# Reading an antibody interface on thioredoxin

The target is a thioredoxin from an unclassified Agarivorans, and the binder is an antibody Fv with a heavy chain (HC) and a light chain (LC).

Target sequence: MSESLIVICPSCNAGNRLPQSRIGEQAKCGKCSEALFKGEPIDTDEAGFARHIGGELLVIVDFWAPWCGPCKSMAPAYEQVGKQFAHQAQFLKVNTEEQQALAQRYQIRSIPTLMCFKSGKLLGQQAGALPAQAMQQWIEQFV

Starting design: VH: QVQLQQSGAELMKPGASVKISCKATGYTLKRSVTAWVKQRPGHGLEWIGEIIPLLGIINYNEKFKGKATFTADTSSNTAYMQLSSLTSEDSAVYYCARRRLSREGLDYWGQGTTLTVSS VL: DIQMTQTTSSLSASLGDRVTISCRASQDINNYLNWYQQKPDGTVKLLIYYASNLQSGVPSRFSGSGSGTDYSLTISNLEQEDIATYFCQQDYNLPETFGGGTKLEIK

The two are predicted to dock like this:
Amino acid sequence: MSESLIVICPSCNAGNRLPQSRIGEQAKCGKCSEALFKGEPIDTDEAGFARHIGGELLVIVDFWAPWCGPCKSMAPAYEQVGKQFAHQAQFLKVNTEEQQALAQRYQIRSIPTLMCFKSGKLLGQQAGALPAQAMQQWIEQFV
Amino acid sequence: QVQLQQSGAELMKPGASVKISCKATGYTLKRSVTAWVKQRPGHGLEWIGEIIPLLGIINYNEKFKGKATFTADTSSNTAYMQLSSLTSEDSAVYYCARRRLSREGLDYWGQGTTLTVSS
Amino acid sequence: DIQMTQTTSSLSASLGDRVTISCRASQDINNYLNWYQQKPDGTVKLLIYYASNLQSGVPSRFSGSGSGTDYSLTISNLEQEDIATYFCQQDYNLPETFGGGTKLEIK
């Protein structure tokens, strides 16, 4: 009788209903057999973004661009924090050079910008590059 | 070297439209923010809005919606502001200014374009 | 809209003085506050961004401070070239807004 939640597969975008007791285990996607909790940031497009933010884990999104120095400087921290929160949140990367419609929809005025979603709802955002410690603290307010 | 070069002074009649250009050199306009600012004597500086060509984003100050229209030609590295239905209240100096997408502050400004609307 | 207030519209000081120009926001702007210098010929330069960061190429005699609703620009060791009007600007919320300006004159 444990509570369950829907986790979106980082590899194939399939929805997976998991009991709370299996969060933190080496759970695999029922459709493609890939690990559900990789802790690696996922490069995504508009369709993948919409799918992931509709899941029931927290979703952290990094809006960035390859020519943006501060974005590149933040990338290692984003990867590190992604592994720390691998069982609490999914981490997405949106390349604004490729995903103009998403940047426009969310009115991105600067990069990098972090956003936090849960169940389709935007919970918060943070403009500017953050070091790992500040990024961790920012995310913890939504856990 | 970063520079913004604006088109020259304009003398216009009420009801007309005018298009002010802002040519960027030393950086890529597409990947930057271009803001437009109005200055009248006694009224200080007013932010008209901004264009972010890469992201297809245009933000207007509500006060200037319907008055100002922003465009950018990324191939010529030039931003434009059109002002329509001119009145004497549109007489001012207009600046374009750049902000980096990755940082705060309008770090480079054009020389200004004086617009005079005859009453 | 966020109102930016510079209560001092003009200020006279002597060469070598330390001058402080104040700026108040109508609500907390979380250090999203920039300072600009406009010379008499109309030339505008960014001095300070994000409350306290010195823009590249700006002399270190300029500094910014403050938080919340209250911000200041300090010019130490005032020089002749500092004759200008100084504007604060918030970029926390749209529309971005400027203070009314403080004109600095040298006695």
């Amino acid at each position: 009788m444990s509570e369950s939640l829907i986790v979106i597969c980082p590899s194939c975008n399939a929805g997976n209903r998991l009991p709370q007791s299996r969060i933190g285990e080496q759970a695999k996607c029922g459709k493609c057999s890939e690990a559900l909790f990789k802790g690696e940031p996922i490069d995504t497009d508009e369709a993948g973004f919409a799918r992931h933010i509709g899941g029931e884990l927290l979703v952290i999104v990094d809006f960035w661009a390859p020519w943006c120095g501060p974005c590149k400087s933040m990338a290692p921290a984003y990867e590190q924090v992604g592994k720390q929160f691998a069982h609490q949140a999914q981490f997405l990367k949106v390349n604004t050079e490729e995903q103009q419609a998403l940047a426009q929809r969310y009115q991105i005025r600067s990069i990098p910008t972090l956003m936090c979603f849960k169940s389709g709802k935007l919970l918060g955002q943070q403009a500017g590059a953050l070091p790992a410690q500040a990024m961790q603290q920012w995310i913890e307010q939504f856990v | 070297q970063v520079q913004l070069q604006q088109s020259g002074a304009e003398l216009m009649k009420p009801g007309a439209s005018v298009k002010i250009s802002c040519k960027a050199t030393g950086y890529t306009l597409k990947r930057s923010v271009t803001a437009w600012v109005k200055q009248r004597p006694g009224h200080g500086l007013e932010w008209i809005g901004e264009i972010i060509p890469l992201l297809g984003i245009i933000n207007y100050n509500e006060k200037f919606k319907g008055k100002a229209t922003f465009t950018a030609d990324t191939s010529s590295n030039t931003a434009y502001m059109q002002l329509s239905s001119l009145t004497s209240e549109d007489s001012a100096v207009y600046y374009c200014a750049r902000r980096r997408l990755s940082r705060e502050g309008l770090d480079y400004w054009g020389q200004g374009t004086t617009l005079t609307v005859s009453s | 809209d966020i109102q930016m207030t510079q209560t001092t519209s003009s200020l006279s000081a002597s060469l070598g003085d330390r001058v402080t120009i104040s700026c108040r926001a109508s609500q907390d702007i979380n250090n999203y506050l920039n300072w600009y210098q406009q010379k008499p010929d109309g030339t505008v330069k960014l001095l300070i961004y994000y409350a306290s960061n010195l823009q590249s190429g700006v002399p270190s005699r300029f500094s910014g401070s403050g938080s919340g609703t209250d911000y200041s620009l300090t010019i130490s060791n005032l020089e002749q070239e500092d004759i200008a009007t100084y504007f604060c600007q918030q970029d926390y919320n749209l529309p971005e807004t400027f203070g009314g300006g403080t004109k600095l004159e040298i006695k």

Numbering is sequential along each chain, and residues without an HC or LC label belong to the target. The site combines loop residues Trp67, Cys68, Thr96, Glu97 and Gln107 through Ile111 with helical residues Pro70, Gln100, Ala103 and Gln104.

All structures and outcomes here are computed predictions, plausible but untested by experiment. Each variant is made from the working design, the best so far, and replaces it only if predicted to be better.

## 1. LC Y32K and LC D91E

The prediction for LC Y32K with LC D91E is that binding is up. In the starting design, LC Tyr32 in CDR-L1 only grazes Ala127, and LC Asp91 in CDR-L3 only grazes Arg109. Neither replacement makes a lasting contact with the target, so the contacts do not explain the gain. Both substitutions enter the working design.

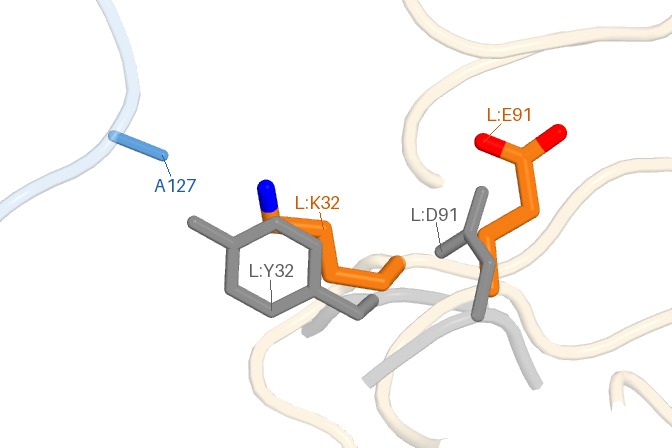
LC Y32K and LC D91E are shown with Ala127, with old side chains gray, new ones orange and target residues blue. Only one of the repeated predictions is pictured each time, with dashes for its possible hydrogen bonds; the text follows the consensus of the predictions, so the two can differ.

## 2. HC R31Y and HC R99L

The predicted effect of HC R31Y with HC R99L on binding is strongly negative. HC Arg31 in CDR-H1 lies against Trp67 and forms a salt bridge with Glu97. HC Arg99 in CDR-H3 hydrogen-bonds to the backbone of Arg109, despite their like charges. The variant cannot be placed reliably on the target. Losing these polar interactions may outweigh any relief of repulsion.

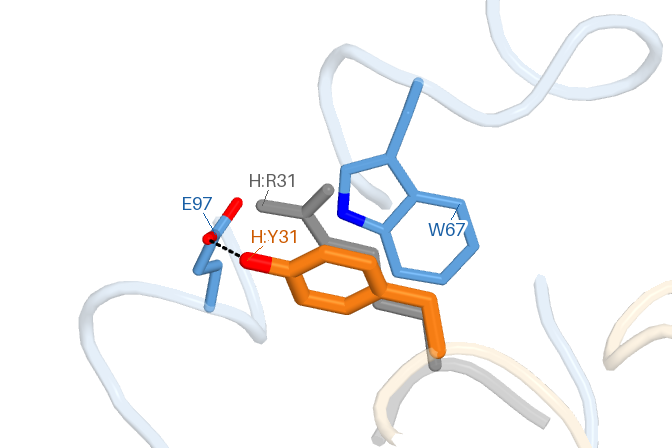
HC R31Y is shown with Trp67 and Glu97.

## 3. HC L55E and HC I57A

For HC L55E with HC I57A, modelled binding shows a large loss relative to the working design. In CDR-H2, HC Leu55 rests on Ala103 and Ile108, while HC Ile57 meets Gln104, Gln107 and Ile108. No dependable binding arrangement emerges afterward. A carboxylate is costly to bury against nonpolar residues, and alanine covers less surface than isoleucine, so either could contribute.

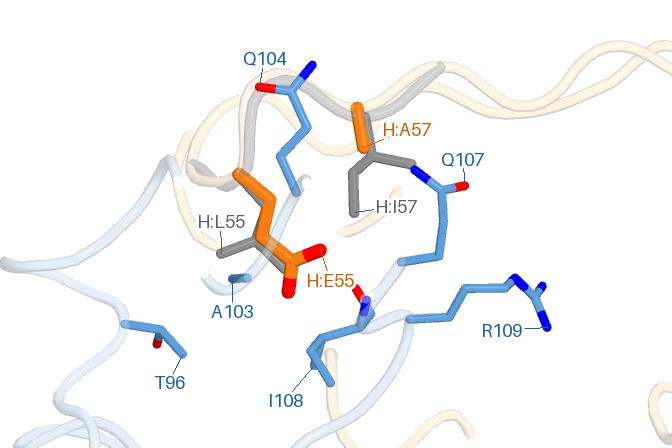
HC L55E and HC I57A are overlaid on the earlier pose, with Ala103, Gln104, Gln107 and Ile108.

## 4. HC I52E

The prediction for HC I52E is that binding is sharply down. HC Ile52 in CDR-H2 lies against Arg109, and with glutamate there the pose becomes uncertain. An acid beside an arginine can look attractive, but Arg109 already forms salt bridges with HC Glu50 and LC Glu96. Another carboxylate probably crowds those charges while removing a nonpolar support.

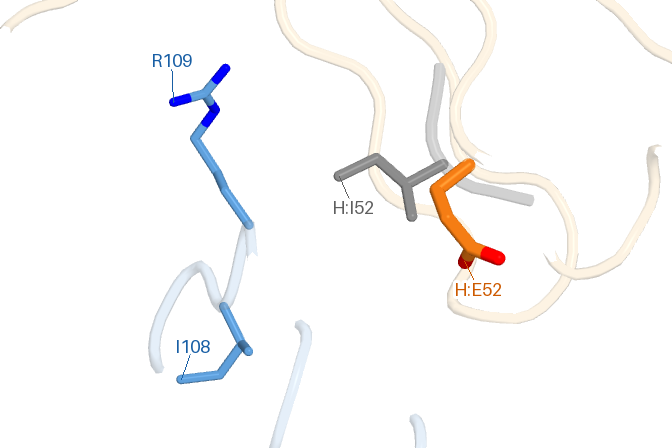
HC I52E is overlaid on the earlier pose, with Ile108 and Arg109.

## 5. HC L101W

The computed effect of HC L101W on binding is negative. HC Leu101 in CDR-H3 touches Trp67, Ser110 and Ile111, and its backbone hydrogen-bonds to that of Ile111. Tryptophan keeps all of this. Elsewhere, HC Leu55 gains contact with Gln100 and takes over the backbone hydrogen bond to Gln104 from HC Gly56. The bulky ring may disturb the fit, though the contacts give no clear cause.

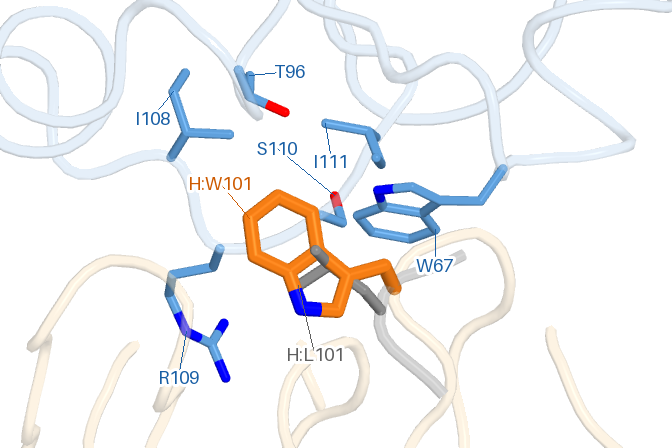
HC L101W is shown with Trp67, Ser110 and Ile111.

## 6. HC R31Y and LC N30E

For HC R31Y with LC N30E, predicted binding falls far below that of the working design. HC Tyr31 still lies against Trp67 but cannot form the salt bridge with Glu97. HC Leu55 gains a backbone hydrogen bond to Gln104, and LC position 30 in CDR-L1 has no stable contact before or after. The missing salt bridge is the likeliest cause, although the substitutions are not tested separately.

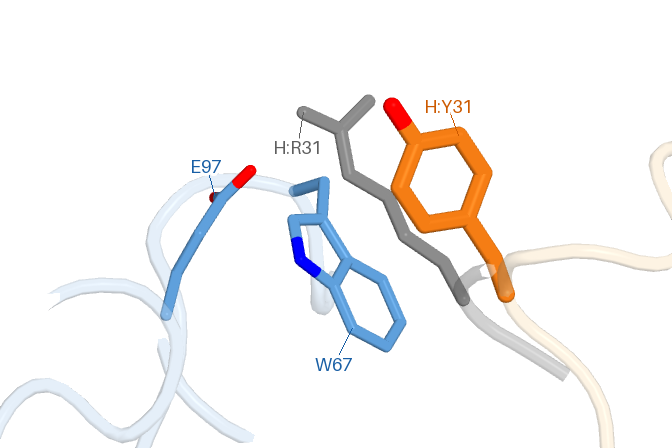
HC R31Y appears with Trp67 and Glu97.

## 7. HC I52W

The prediction for HC I52W is that binding is down. Where isoleucine meets only Arg109, tryptophan also reaches Ile108 and Ser110. HC Leu55 picks up Gln100, but HC Leu101 loses Ser110. The ring may be competing with CDR-H3 for the same surface, a reminder that wider contact need not mean a better fit.

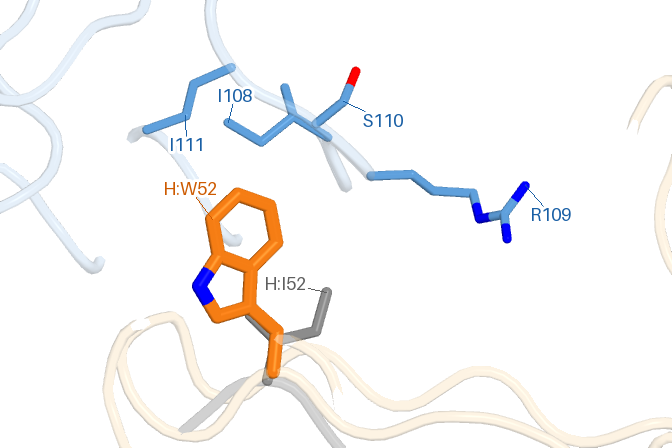
HC I52W is shown with Ile108, Arg109, Ser110 and Ile111.

## 8. HC L101Y and LC L94R

The modelled effect of HC L101Y with LC L94R on binding is strongly negative. HC Leu101 engages Trp67, Ser110 and Ile111, and LC Leu94 in CDR-L3 flanks Arg109. Neither replacement holds a contact. The binder shifts, parting HC Leu54 from Glu97 and HC Leu55 from Ile108. Tyrosine may be too bulky, and the new arginine may repel Arg109.

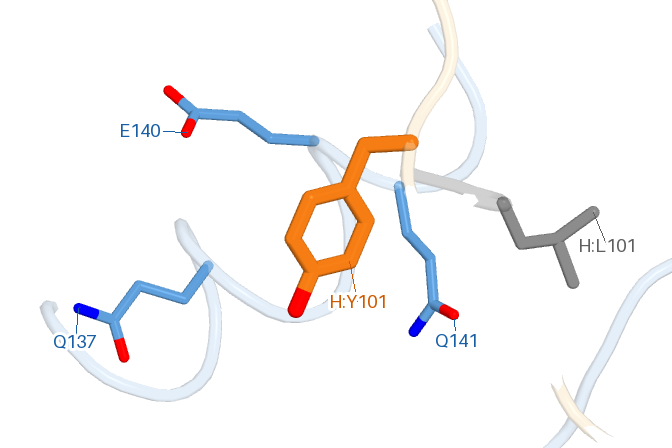
HC L101Y is shown with Gln137, Glu140 and Gln141, with the old binder overlaid on the new pose.

## 9. HC L54I and HC L101A

For HC L54I with HC L101A, the result is a large loss in predicted binding. HC Leu54 in CDR-H2 touches Trp67, Glu97 and Gln100, with a backbone hydrogen bond to Gln100, and HC Leu101 also meets Trp67. The variant has no trustworthy pose. Isoleucine branches closer to the backbone and alanine is much shorter, so together they may spoil the fit around Trp67.

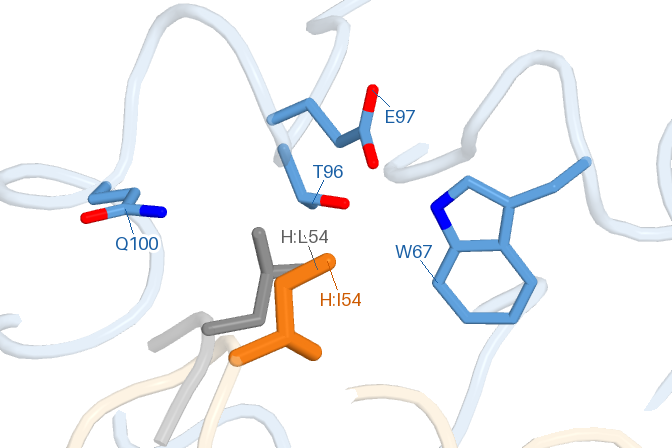
HC L54I is shown with Trp67, Thr96, Glu97 and Gln100.

## 10. HC G56M and HC I57F

The prediction for HC G56M with HC I57F is that binding is down. HC Met56 preserves the backbone hydrogen bond to Gln104. HC Phe57 keeps Gln107 but loses the isoleucine's contacts with Gln104 and Ile108. A flat ring may follow this surface less well than a branched side chain, though methionine could also carry a cost.

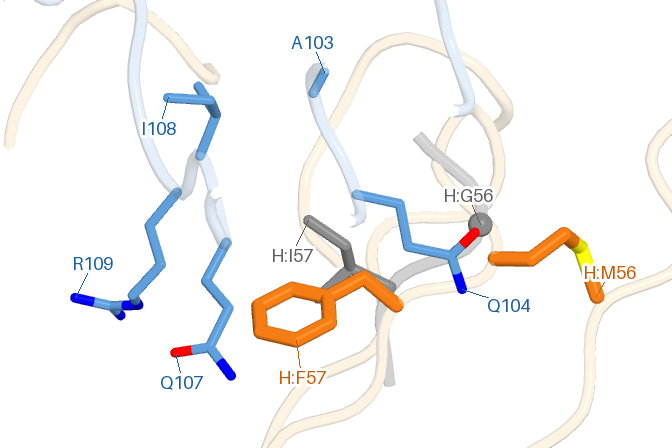
HC G56M and HC I57F are shown with Gln104, Gln107 and Ile108.

## 11. HC R31N and LC L94S

The expected effect of HC R31N with LC L94S on binding is strongly negative. HC Asn31 retains Trp67 but lacks the salt bridge to Glu97, and LC Ser94 no longer reaches Arg109. HC Ile52 also loses Arg109, and HC Ile57 loses Gln107. These shorter, neutral side chains seem to sacrifice both charge pairing and nonpolar cover.

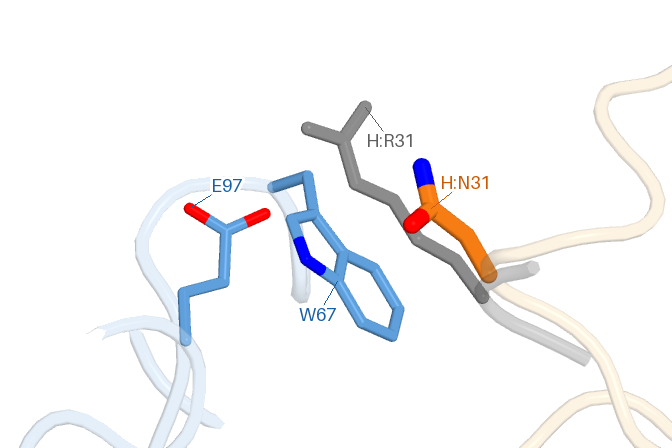
HC R31N is shown with Trp67 and Glu97.

## 12. HC L54G and HC S102K

For HC L54G with HC S102K, computed binding drops far below that of the working design. Glycine removes the side chain that meets Trp67, Glu97 and Gln100. In CDR-H3, a long, charged lysine replaces the small serine resting against Pro70. The resulting pose is unreliable, so lost packing, a floppier loop and crowding all remain possible explanations.

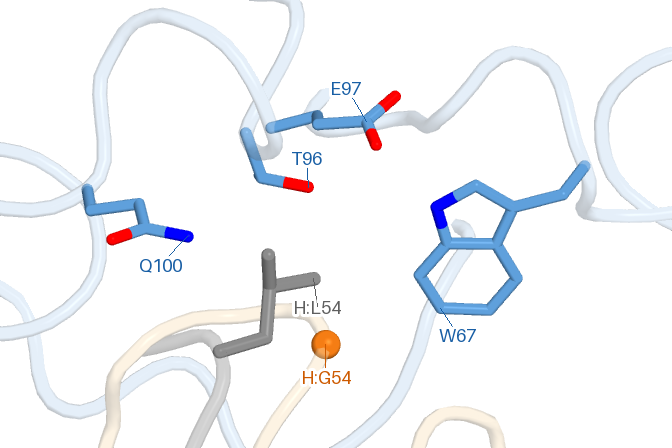
HC L54G is shown with Trp67, Thr96, Glu97 and Gln100.

## 13. HC R31L and HC L101V

The prediction for HC R31L with HC L101V is that binding is steeply down. HC Leu31 touches Trp67 but cannot pair with Glu97. HC Val101 keeps its contact and backbone hydrogen bond with Ile111 while losing Trp67 and Ser110, and HC Ile57 loses Gln107. Being hydrophobic is apparently not enough where charge or reach may be needed.

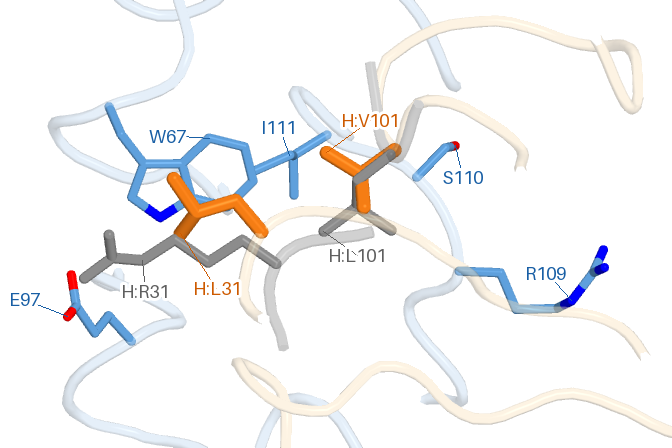
HC R31L and HC L101V are shown with Trp67, Glu97, Ser110 and Ile111.

## 14. HC G56S

The predicted effect of HC G56S on binding is positive. Serine keeps the backbone hydrogen bond to Gln104. Nearby, HC Leu55 gains Gln100 while HC Leu54 gives up Trp67 and Glu97, an exchange that does not obviously explain the improvement. Serine may steady CDR-H2, being less flexible than glycine while adding little bulk. The substitution joins the working design.

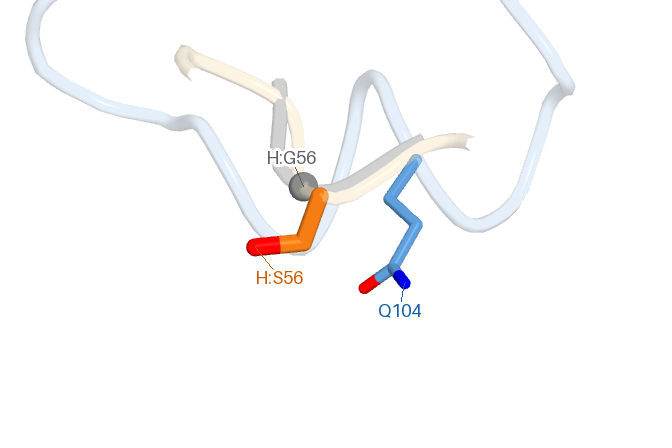
HC G56S is shown with Gln104.

## 15. HC I52M

For HC I52M, modelled binding shows a large loss relative to the new working design. Methionine touches Arg109 as isoleucine does, and HC Leu54 even regains Trp67, so the contacts do not account for the loss. Since glutamate and tryptophan also fare worse here, the compact, branched shape of isoleucine may be what matters.

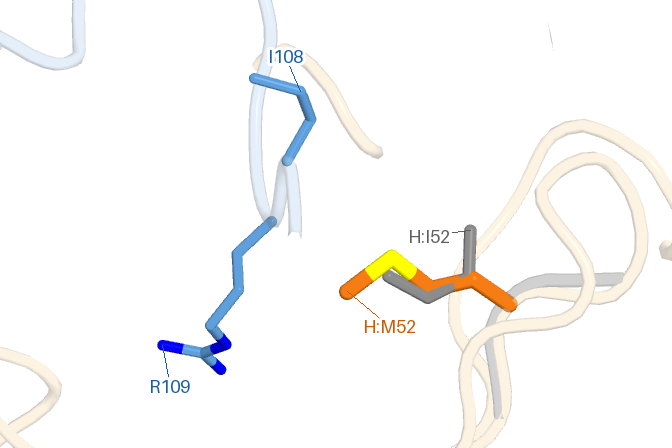
HC I52M is shown with Ile108 and Arg109.

## 16. HC L55F

The prediction for HC L55F is that binding is up. Phenylalanine keeps the leucine's contacts with Ala103 and Ile108 and trades Gln100 for Thr96. HC Leu101 stops packing against Ile111, though their backbone hydrogen bond persists. The larger ring probably fills this mostly nonpolar patch more completely. The substitution is carried forward.

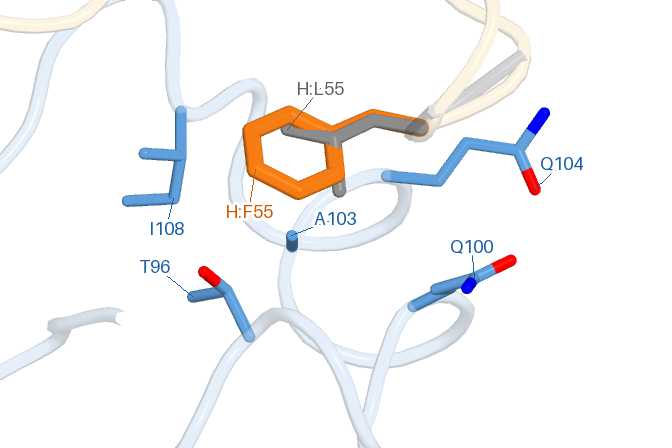
HC L55F is shown with Thr96, Gln100, Ala103 and Ile108.

## 17. HC F55T and LC L94Y

The computed effect of HC F55T with LC L94Y on binding is strongly negative. HC Thr55 loses the ring's contacts with Thr96, Ala103 and Ile108, and LC Tyr94 loses the leucine's contact with Arg109. The binder moves, breaking the hydrogen bond from the HC Ser56 backbone to Gln104. Threonine may be too small and polar for its patch, and tyrosine too large beside Arg109.

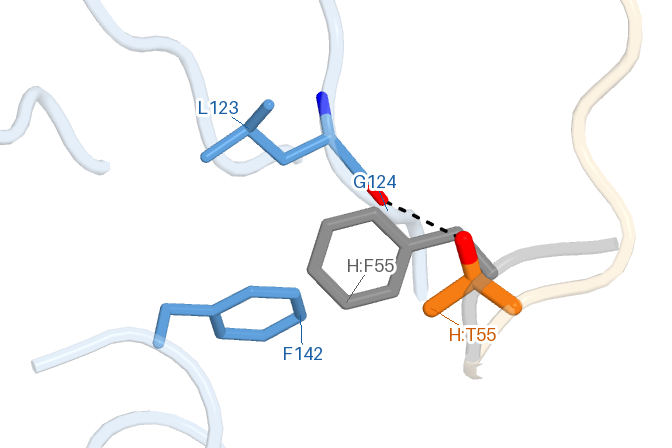
HC F55T is shown with Leu123, Gly124 and Phe142, with the old binder overlaid on the new pose.

## What this target wants from a binder

The best design is variant 16, which carries LC Y32K, LC D91E, HC G56S and HC L55F. It is predicted to bind far better than the start, with a confidently modelled interface.

Final design: VH: QVQLQQSGAELMKPGASVKISCKATGYTLKRSVTAWVKQRPGHGLEWIGEIIPLFSIINYNEKFKGKATFTADTSSNTAYMQLSSLTSEDSAVYYCARRRLSREGLDYWGQGTTLTVSS VL: DIQMTQTTSSLSASLGDRVTISCRASQDINNKLNWYQQKPDGTVKLLIYYASNLQSGVPSRFSGSGSGTDYSLTISNLEQEDIATYFCQQEYNLPETFGGGTKLEIK

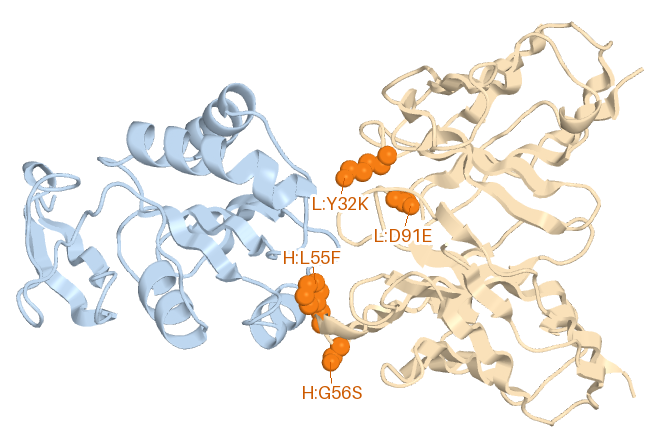
The final complex shows the target in pale blue, the binder in pale orange and side chains that differ from the start as orange spheres.

The predictions favor an interface carried mainly by the HC loops. In CDR-H2, single substitutions support isoleucine at HC 52 against Arg109, phenylalanine at HC 55 against Thr96, Ala103 and Ile108, and serine at HC 56, whose backbone bonds to Gln104. In CDR-H3, a medium-sized leucine at HC 101 is preferred, touching Trp67 and pairing with the Ile111 backbone.

Paired substitutions give less certain support for arginine at HC 31 opposite Glu97, and for the aliphatic HC Leu54, HC Ile57 and LC Leu94. HC Glu50 and LC Glu96 supply salt bridges to Arg109 but are never varied, and the separate contributions of HC Arg99 and HC Ser102 remain unresolved.

The predictions argue against tryptophan at HC 52 or HC 101, and against glutamate or even methionine at HC 52. More tentatively, they discourage removing the positive charge at HC 31, putting polar residues at HC 55, or shortening the side chains around Trp67.